Fitting a nanobody to a Granulicella carbohydrate-binding protein

How does a binder cover hydrophobic side chains when charged ones lie right beside them? This site on a carbohydrate-binding protein from Granulicella mixes valine, leucine and isoleucine with arginine, lysine and acidic residues across strands and loops. All structures and binding outcomes here come from computation, not experiment.

Target: MRKILLGPDSRKTNEAATDWIDLCEQTTAEISSEDHLHPLEDALRLGTEGGWRASTPGPQQIRLKFNSPQHIRRIRLEFTETQVSRSQEFALFVTTAREPRREILRQQWSFSPSGSTTELEDYKVDLPGVTVIDLELDPGRHDAGVFASLQALLIG

Starting nanobody: EVQLVESGGGTVQPGGSLRLSCEVSGTNFRILSAGWDRQAPGKQRELVATINDAGGTYYADSVKGRFAISRDKDKNTVYLEMNNLKPEDTAVYYCDVFLEDPSSGFLGWSWGQGTQVTVSS

Predicted starting complex, target first:
Amino acid sequence: MRKILLGPDSRKTNEAATDWIDLCEQTTAEISSEDHLHPLEDALRLGTEGGWRASTPGPQQIRLKFNSPQHIRRIRLEFTETQVSRSQEFALFVTTAREPRREILRQQWSFSPSGSTTELEDYKVDLPGVTVIDLELDPGRHDAGVFASLQALLIG
Amino acid sequence: EVQLVESGGGTVQPGGSLRLSCEVSGTNFRILSAGWDRQAPGKQRELVATINDAGGTYYADSVKGRFAISRDKDKNTVYLEMNNLKPEDTAVYYCDVFLEDPSSGFLGWSWGQGTQVTVSS
Repeated sequence: MRKILLGPDSRKTNEAATDWIDLCEQTTAEISSEDHLHPLEDALRLGTEGGWRASTPGPQQIRLKFNSPQHIRRIRLEFTETQVSRSQEFALFVTTAREPRREILRQQWSFSPSGSTTELEDYKVDLPGVTVIDLELDPGRHDAGVFASLQALLIG
Repeated sequence: EVQLVESGGGTVQPGGSLRLSCEVSGTNFRILSAGWDRQAPGKQRELVATINDAGGTYYADSVKGRFAISRDKDKNTVYLEMNNLKPEDTAVYYCDVFLEDPSSGFLGWSWGQGTQVTVSS
């Protein structure tokens, strides 16, 4: 009988915590815009602060093209908005060796400076052979000075 | 485990109509997204139509206005109504769904074996 002994802190496996793909190394990114003070890399690296922010109002696109097909088991997104009351909708699309580009998730969240300022989404998935991940963001308001944001996107 | 069974394929003359069905069965699942793609001989698989959980739809340009995707949530069945069929619509049509297990939040694909549609005189 084979047994795996879980350690005293078993709330999360080390495998899940340590298995994030290095997206900066493993992908080529195509983006609609970025604020130079908040480049995409600041959302893709573990432990980086600040996140990505758009430099143009309105809907945004972030496409990550993997250098080689990936088997993805976890997708984590974090969004933060502390300055304005607005919504943000995201839609996540995947392309695999088997499937053409396909929406898999869509969520909307409302932010306000005095209320909810952070949205955290953490999905357990089984997506073999992923070659592209697309993220579409709509900041809810298209006023000048209102921009889509992405605090973190981690894929493992 | 979830299974998809496609039906409704067959041979039809140009200008004809077919209705494809995809029945999803199994335990403890919620459909987040459903769709149809197709693969003709010697061609790449292409997305034909999708429907999301809120009922929003997408259609490839080649079928827009001729095909309609819908679903029956009570029967866990996804439909593709195909009208004014053309020889270039000849392909194996595949249903797929992206599913959530509500108890764990786990997400994954499930897909069918395909059903042949042939448009010929």

Numbering runs sequentially along each chain, not by an antibody scheme. Every mutation is made in the binder's parent sequence, meaning the best design so far, and is carried forward only where stated.

Problem. In the binder's CDR3 loop, Leu107 touches target Leu105, Tyr123 and Val125 and forms backbone hydrogen bonds with Lys124 and Asp126. What does L107Y do?

Solution. The variant ranks lower, and its placement is uncertain. An aromatic ring may fit this spot less well than branched leucine.

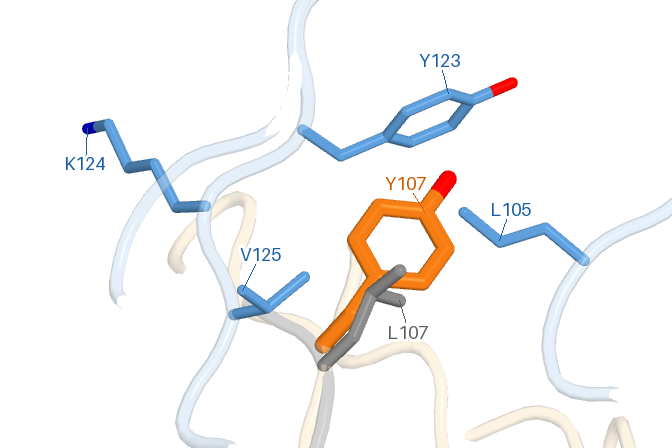
L107Y, with the old side chain gray, the new one orange, and target Leu105, Tyr123, Lys124 and Val125 blue. In every panel, a dashed line is a polar contact in that particular model; the text follows the consensus of the predictions, so the two can differ.

Problem. Next door, binder Phe106 lies against target Lys124, Val125 and Asp126. How does F106T fare?

Solution. It is predicted to bind far more tightly and becomes the parent sequence. Thr106 still touches Val125 and Asp126, while binder Leu47 gains target Arg102. A small polar residue plausibly suits these charged surroundings better.

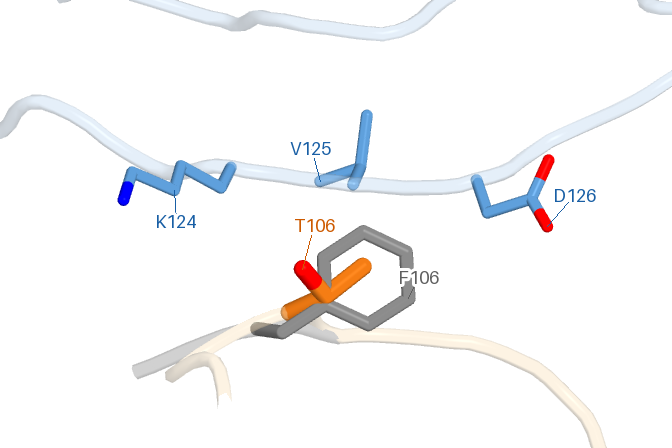
F106T beside target Lys124, Val125 and Asp126.

Problem. With Thr106 present, binder Leu107 retains its original contacts. What does L107Y do now?

Solution. It is expected to hurt. Tyrosine keeps the backbone bonds and target Tyr123 but loses Leu105 and Val125, suggesting that leucine fits those aliphatic neighbours better.

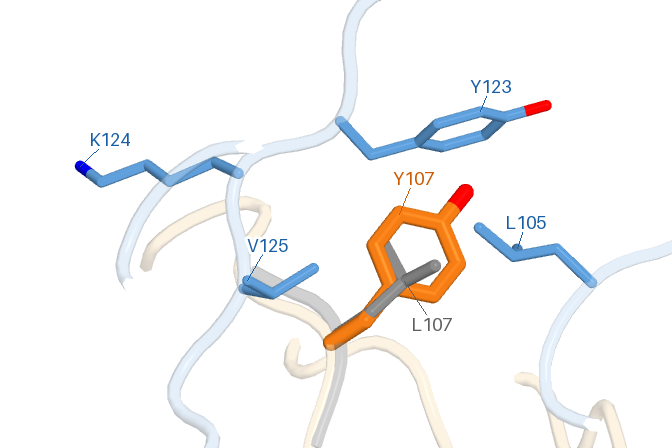
L107Y near target Leu105, Tyr123 and Val125.

Problem. Binder Trp109, in CDR3, rests on target Arg102 and Ile104. What follows from W109F?

Solution. The variant ranks far higher, and the mutation is kept. Phe109 holds both contacts and adds target Val94, Glu99 and Leu127, although binder Arg45 loses its salt bridge to Glu99. The smaller ring probably settles more fully into the hydrophobic patch.

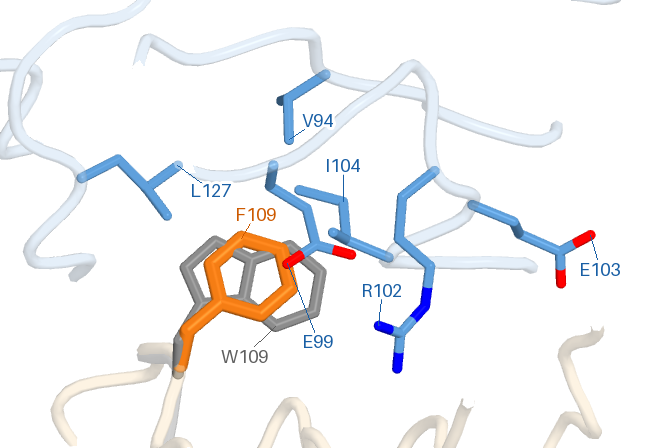
W109F among target Val94, Glu99, Arg102, Ile104 and Leu127.

Problem. Binder Ser33 in CDR1 hydrogen-bonds to target Arg102 and the Glu103 backbone, and Thr50 in CDR2 touches Arg102. What about S33D with T50K?

Solution. This is expected to be a much weaker binder, with no reliable bound arrangement. Lysine might repel Arg102, but the two effects cannot be separated.

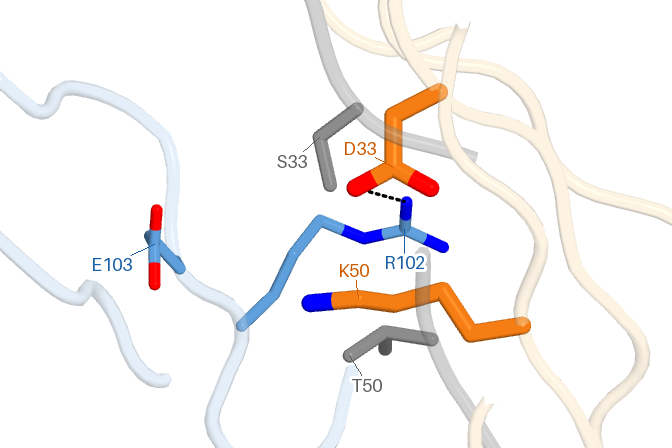
S33D and T50K near target Arg102 and Glu103.

Problem. Binder Leu107 meets target Leu105, Tyr123 and Val125, while Phe109 covers the patch around target Ile104. How do L107F and F109L fare together?

Solution. They rank far lower. Phe107 keeps its backbone bonds but rests only on Tyr123, and Leu109 reaches just target Arg102 and Leu127. Exchanging the two shapes seems to loosen both fits.

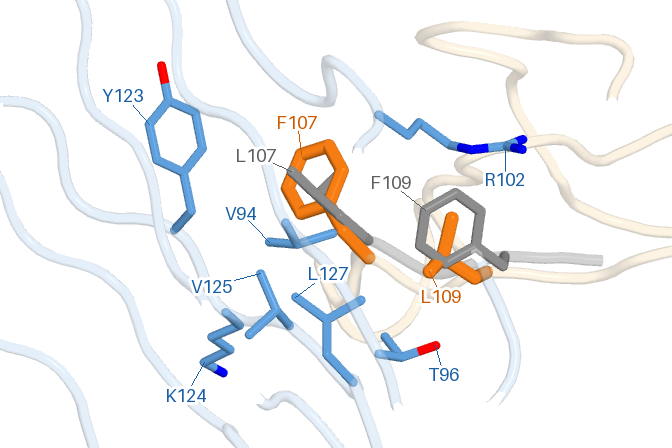
L107F and F109L with target Val94, Arg102, Tyr123 and Leu127.

Problem. Binder Phe109 contacts target Val94, Glu99, Arg102, Ile104 and Leu127. What is the effect of F109G?

Solution. It is predicted to be very harmful, and the complex cannot be modelled with confidence. Removing the side chain presumably leaves the patch uncovered.

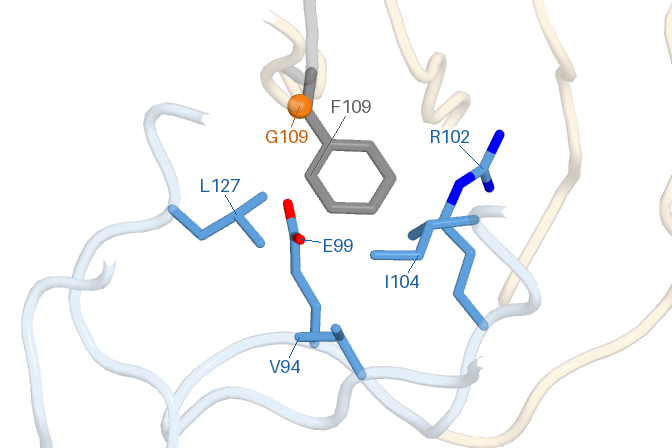
F109G facing target Val94, Arg102, Ile104 and Leu127.

Problem. Binder Phe98, in CDR3, sits against target Ile104 and Leu105. How does F98Y compare?

Solution. The variant ranks far lower and has no dependable placement. The added hydroxyl may crowd this hydrophobic contact or be buried without a partner.

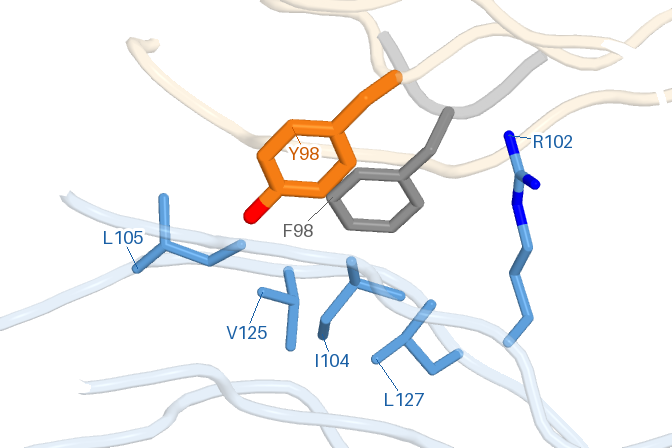
F98Y near target Ile104, Leu105 and Leu127.

Problem. In CDR3, binder Asp96 forms a salt bridge with target Arg102 close to Glu99, and binder Gly105 grazes target Lys124. What do D96R and G105M do?

Solution. The variant is predicted to bind much more weakly. Arg96 lies against the like-charged Arg102, which gains a bridge to binder Asp37 but loses its bonds to Ser33. Met105 remains peripheral. Repulsion is a likely cause, though neither mutation is tested alone.

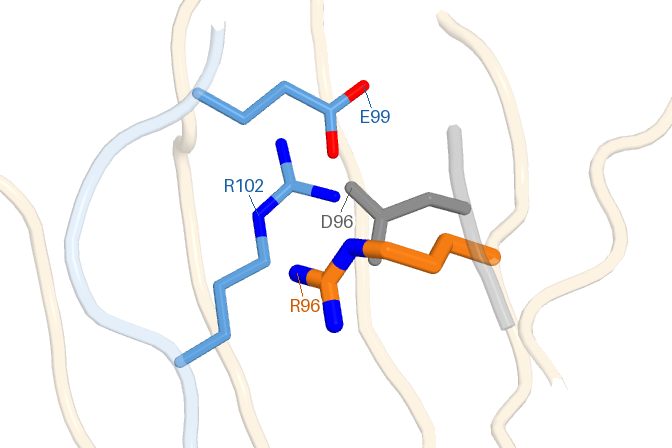
D96R beside target Glu99 and Arg102.

Problem. Binder Ser33 bonds to target Arg102 and Glu103, and Gly105 hardly reaches target Lys124. What comes of S33R with G105N?

Solution. The pair is expected to hurt greatly. Arg33 gains a salt bridge to Glu103, but the serine's bonds to Arg102 vanish, as does binder Asn52's bond to Glu103. Asn105 adds little contact. The new bridge may not repay the disruption.

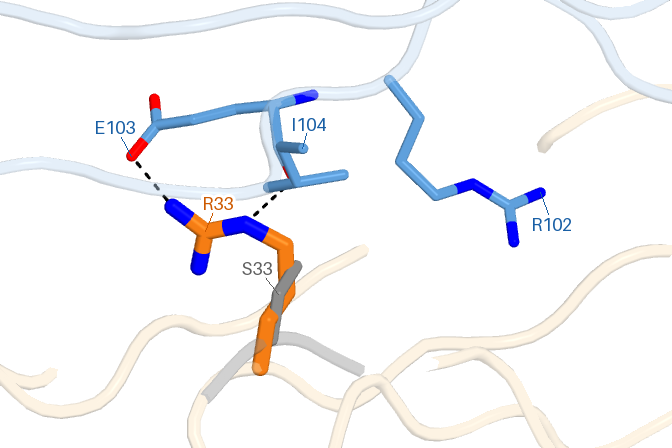
S33R with target Arg102, Glu103 and Ile104.

Problem. Binder Ala34 in CDR1 brushes target Arg102, and Phe109 covers the hydrophobic patch. Where do A34L and F109M rank together?

Solution. They rank far lower, without a trustworthy structure. Methionine may replace the flat ring poorly, or leucine may disturb CDR1.

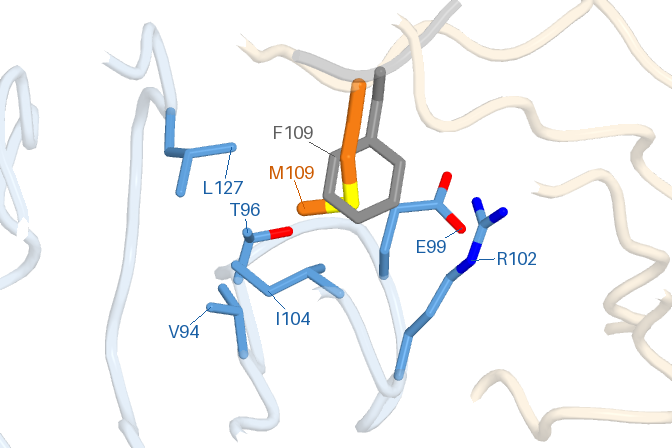
F109M among target Val94, Arg102, Ile104 and Leu127.

Problem. Binder Gly35 in CDR1 scarcely meets target Arg102, while Leu107 touches target Leu105, Tyr123 and Val125. What about G35M with L107F?

Solution. A much weaker binder is expected. Met35 reaches Arg102, which loses its contact with binder Thr50 and its bond to the Ser33 backbone. Phe107 gives up Leu105. Either disturbance could contribute.

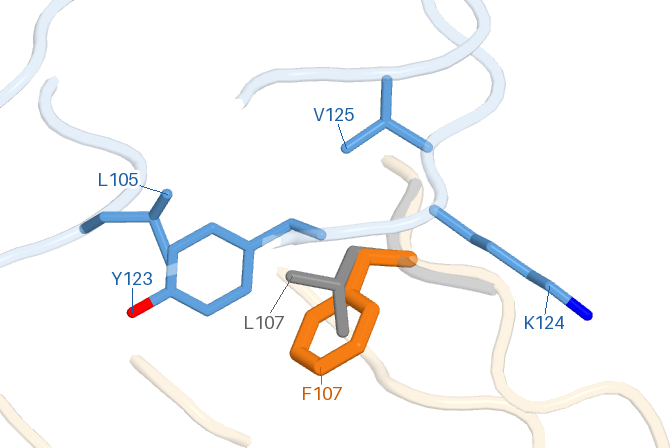
L107F near target Leu105, Tyr123 and Val125.

Problem. Binder Ser33 hydrogen-bonds to target Arg102 and Glu103, whereas Gly56 in CDR2 has no lasting contact. How do S33V and G56R fare?

Solution. The pair is predicted to be helpful, and both join the parent sequence. Val33 trades the hydrogen bonds for contact with target Ile104, and Arg56 lies against target Arg106 despite their like charges. Binder Asp37 gains a salt bridge to Arg102, which binder Leu47 also touches. These gains may outweigh the lost bonds, but neither mutation can be credited alone.

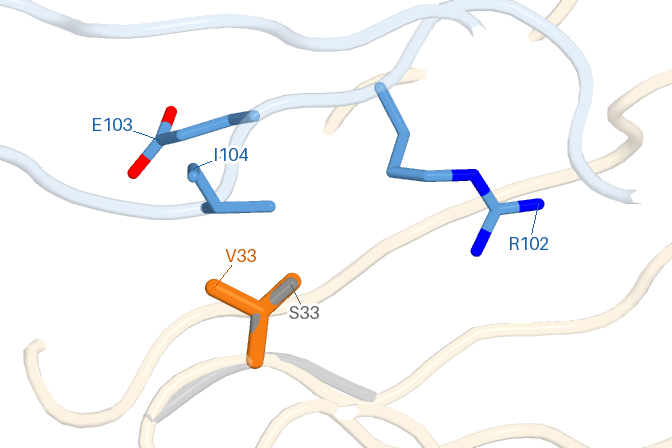
S33V beside target Arg102, Glu103 and Ile104.

Problem. Binder Thr106 now touches target Lys124, Val125 and Asp126. What does T106N do?

Solution. It is predicted to be very harmful, leaving the binding arrangement uncertain. Small size and polarity appear insufficient, so threonine's branched shape may matter.

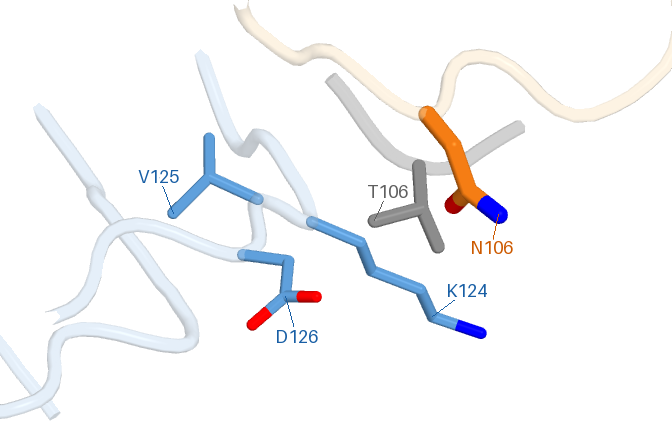
T106N with target Lys124, Val125 and Asp126.

Problem. Binder Phe98 and Phe109 both contact target Ile104 and Leu127. What follows from F98G with F109Y?

Solution. The variant ranks far lower and cannot be placed reliably. Deleting one ring and adding a hydroxyl to the other probably disrupts their shared hydrophobic cluster.

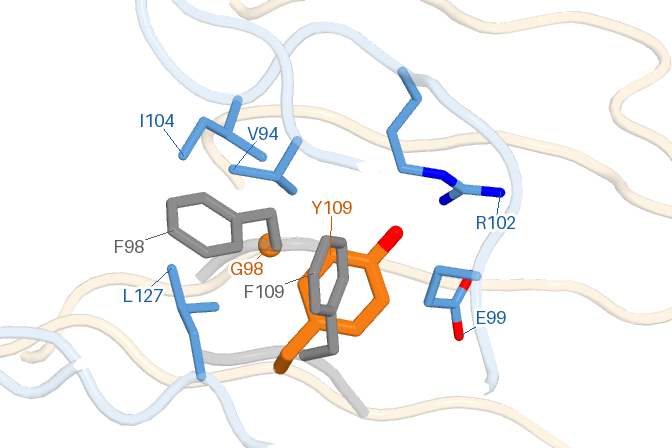
F98G and F109Y laid onto the parent's pose, with target Val94, Arg102, Ile104 and Leu127.

Problem. Binder Gly108, in CDR3, only skims target Asp126. How does G108L compare?

Solution. It is predicted to be harmless, ranking about the same, and is not kept. Leu108 engages Asp126 just as lightly, so it probably points away from the interface. Binder Phe109 loses target Val94 without evident cost.

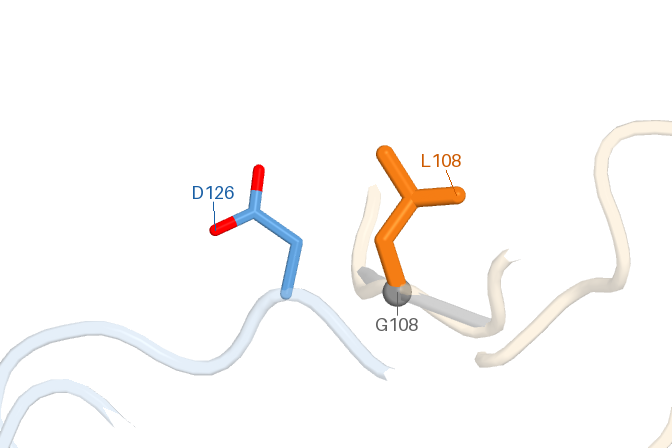
G108L near target Asp126.

The best design carries S33V, G56R, F106T and W109F and is predicted to bind far more tightly than the start.

Final nanobody: EVQLVESGGGTVQPGGSLRLSCEVSGTNFRILVAGWDRQAPGKQRELVATINDAGRTYYADSVKGRFAISRDKDKNTVYLEMNNLKPEDTAVYYCDVFLEDPSSGTLGFSWGQGTQVTVSS

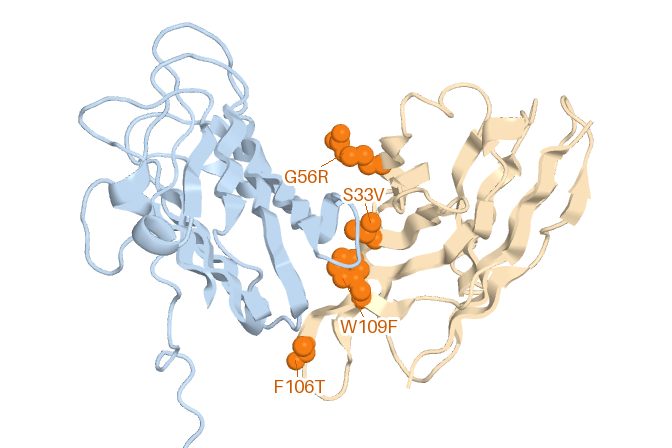
The final complex, with the target pale blue, the binder pale orange and the mutated side chains as orange spheres.

The predictions favor an interface carried by a closely fitted CDR3. Phenylalanines at binder positions 98 and 109 cover target Ile104 and Leu127. Leucine at 107 meets target Leu105, Tyr123 and Val125 while its backbone pairs with Lys124 and Asp126, and small, branched threonine suits 106. Binder Asp37 and Asp96 balance target Arg102, and Val33 with Arg56 is favored as a pair.

They disfavor aromatic rings at binder position 107, tyrosine at 98, phenylalanine or asparagine at 106, and tryptophan or glycine at 109. Added bulk or positive charge around target Arg102 also looks best avoided, although that evidence comes only from paired mutations.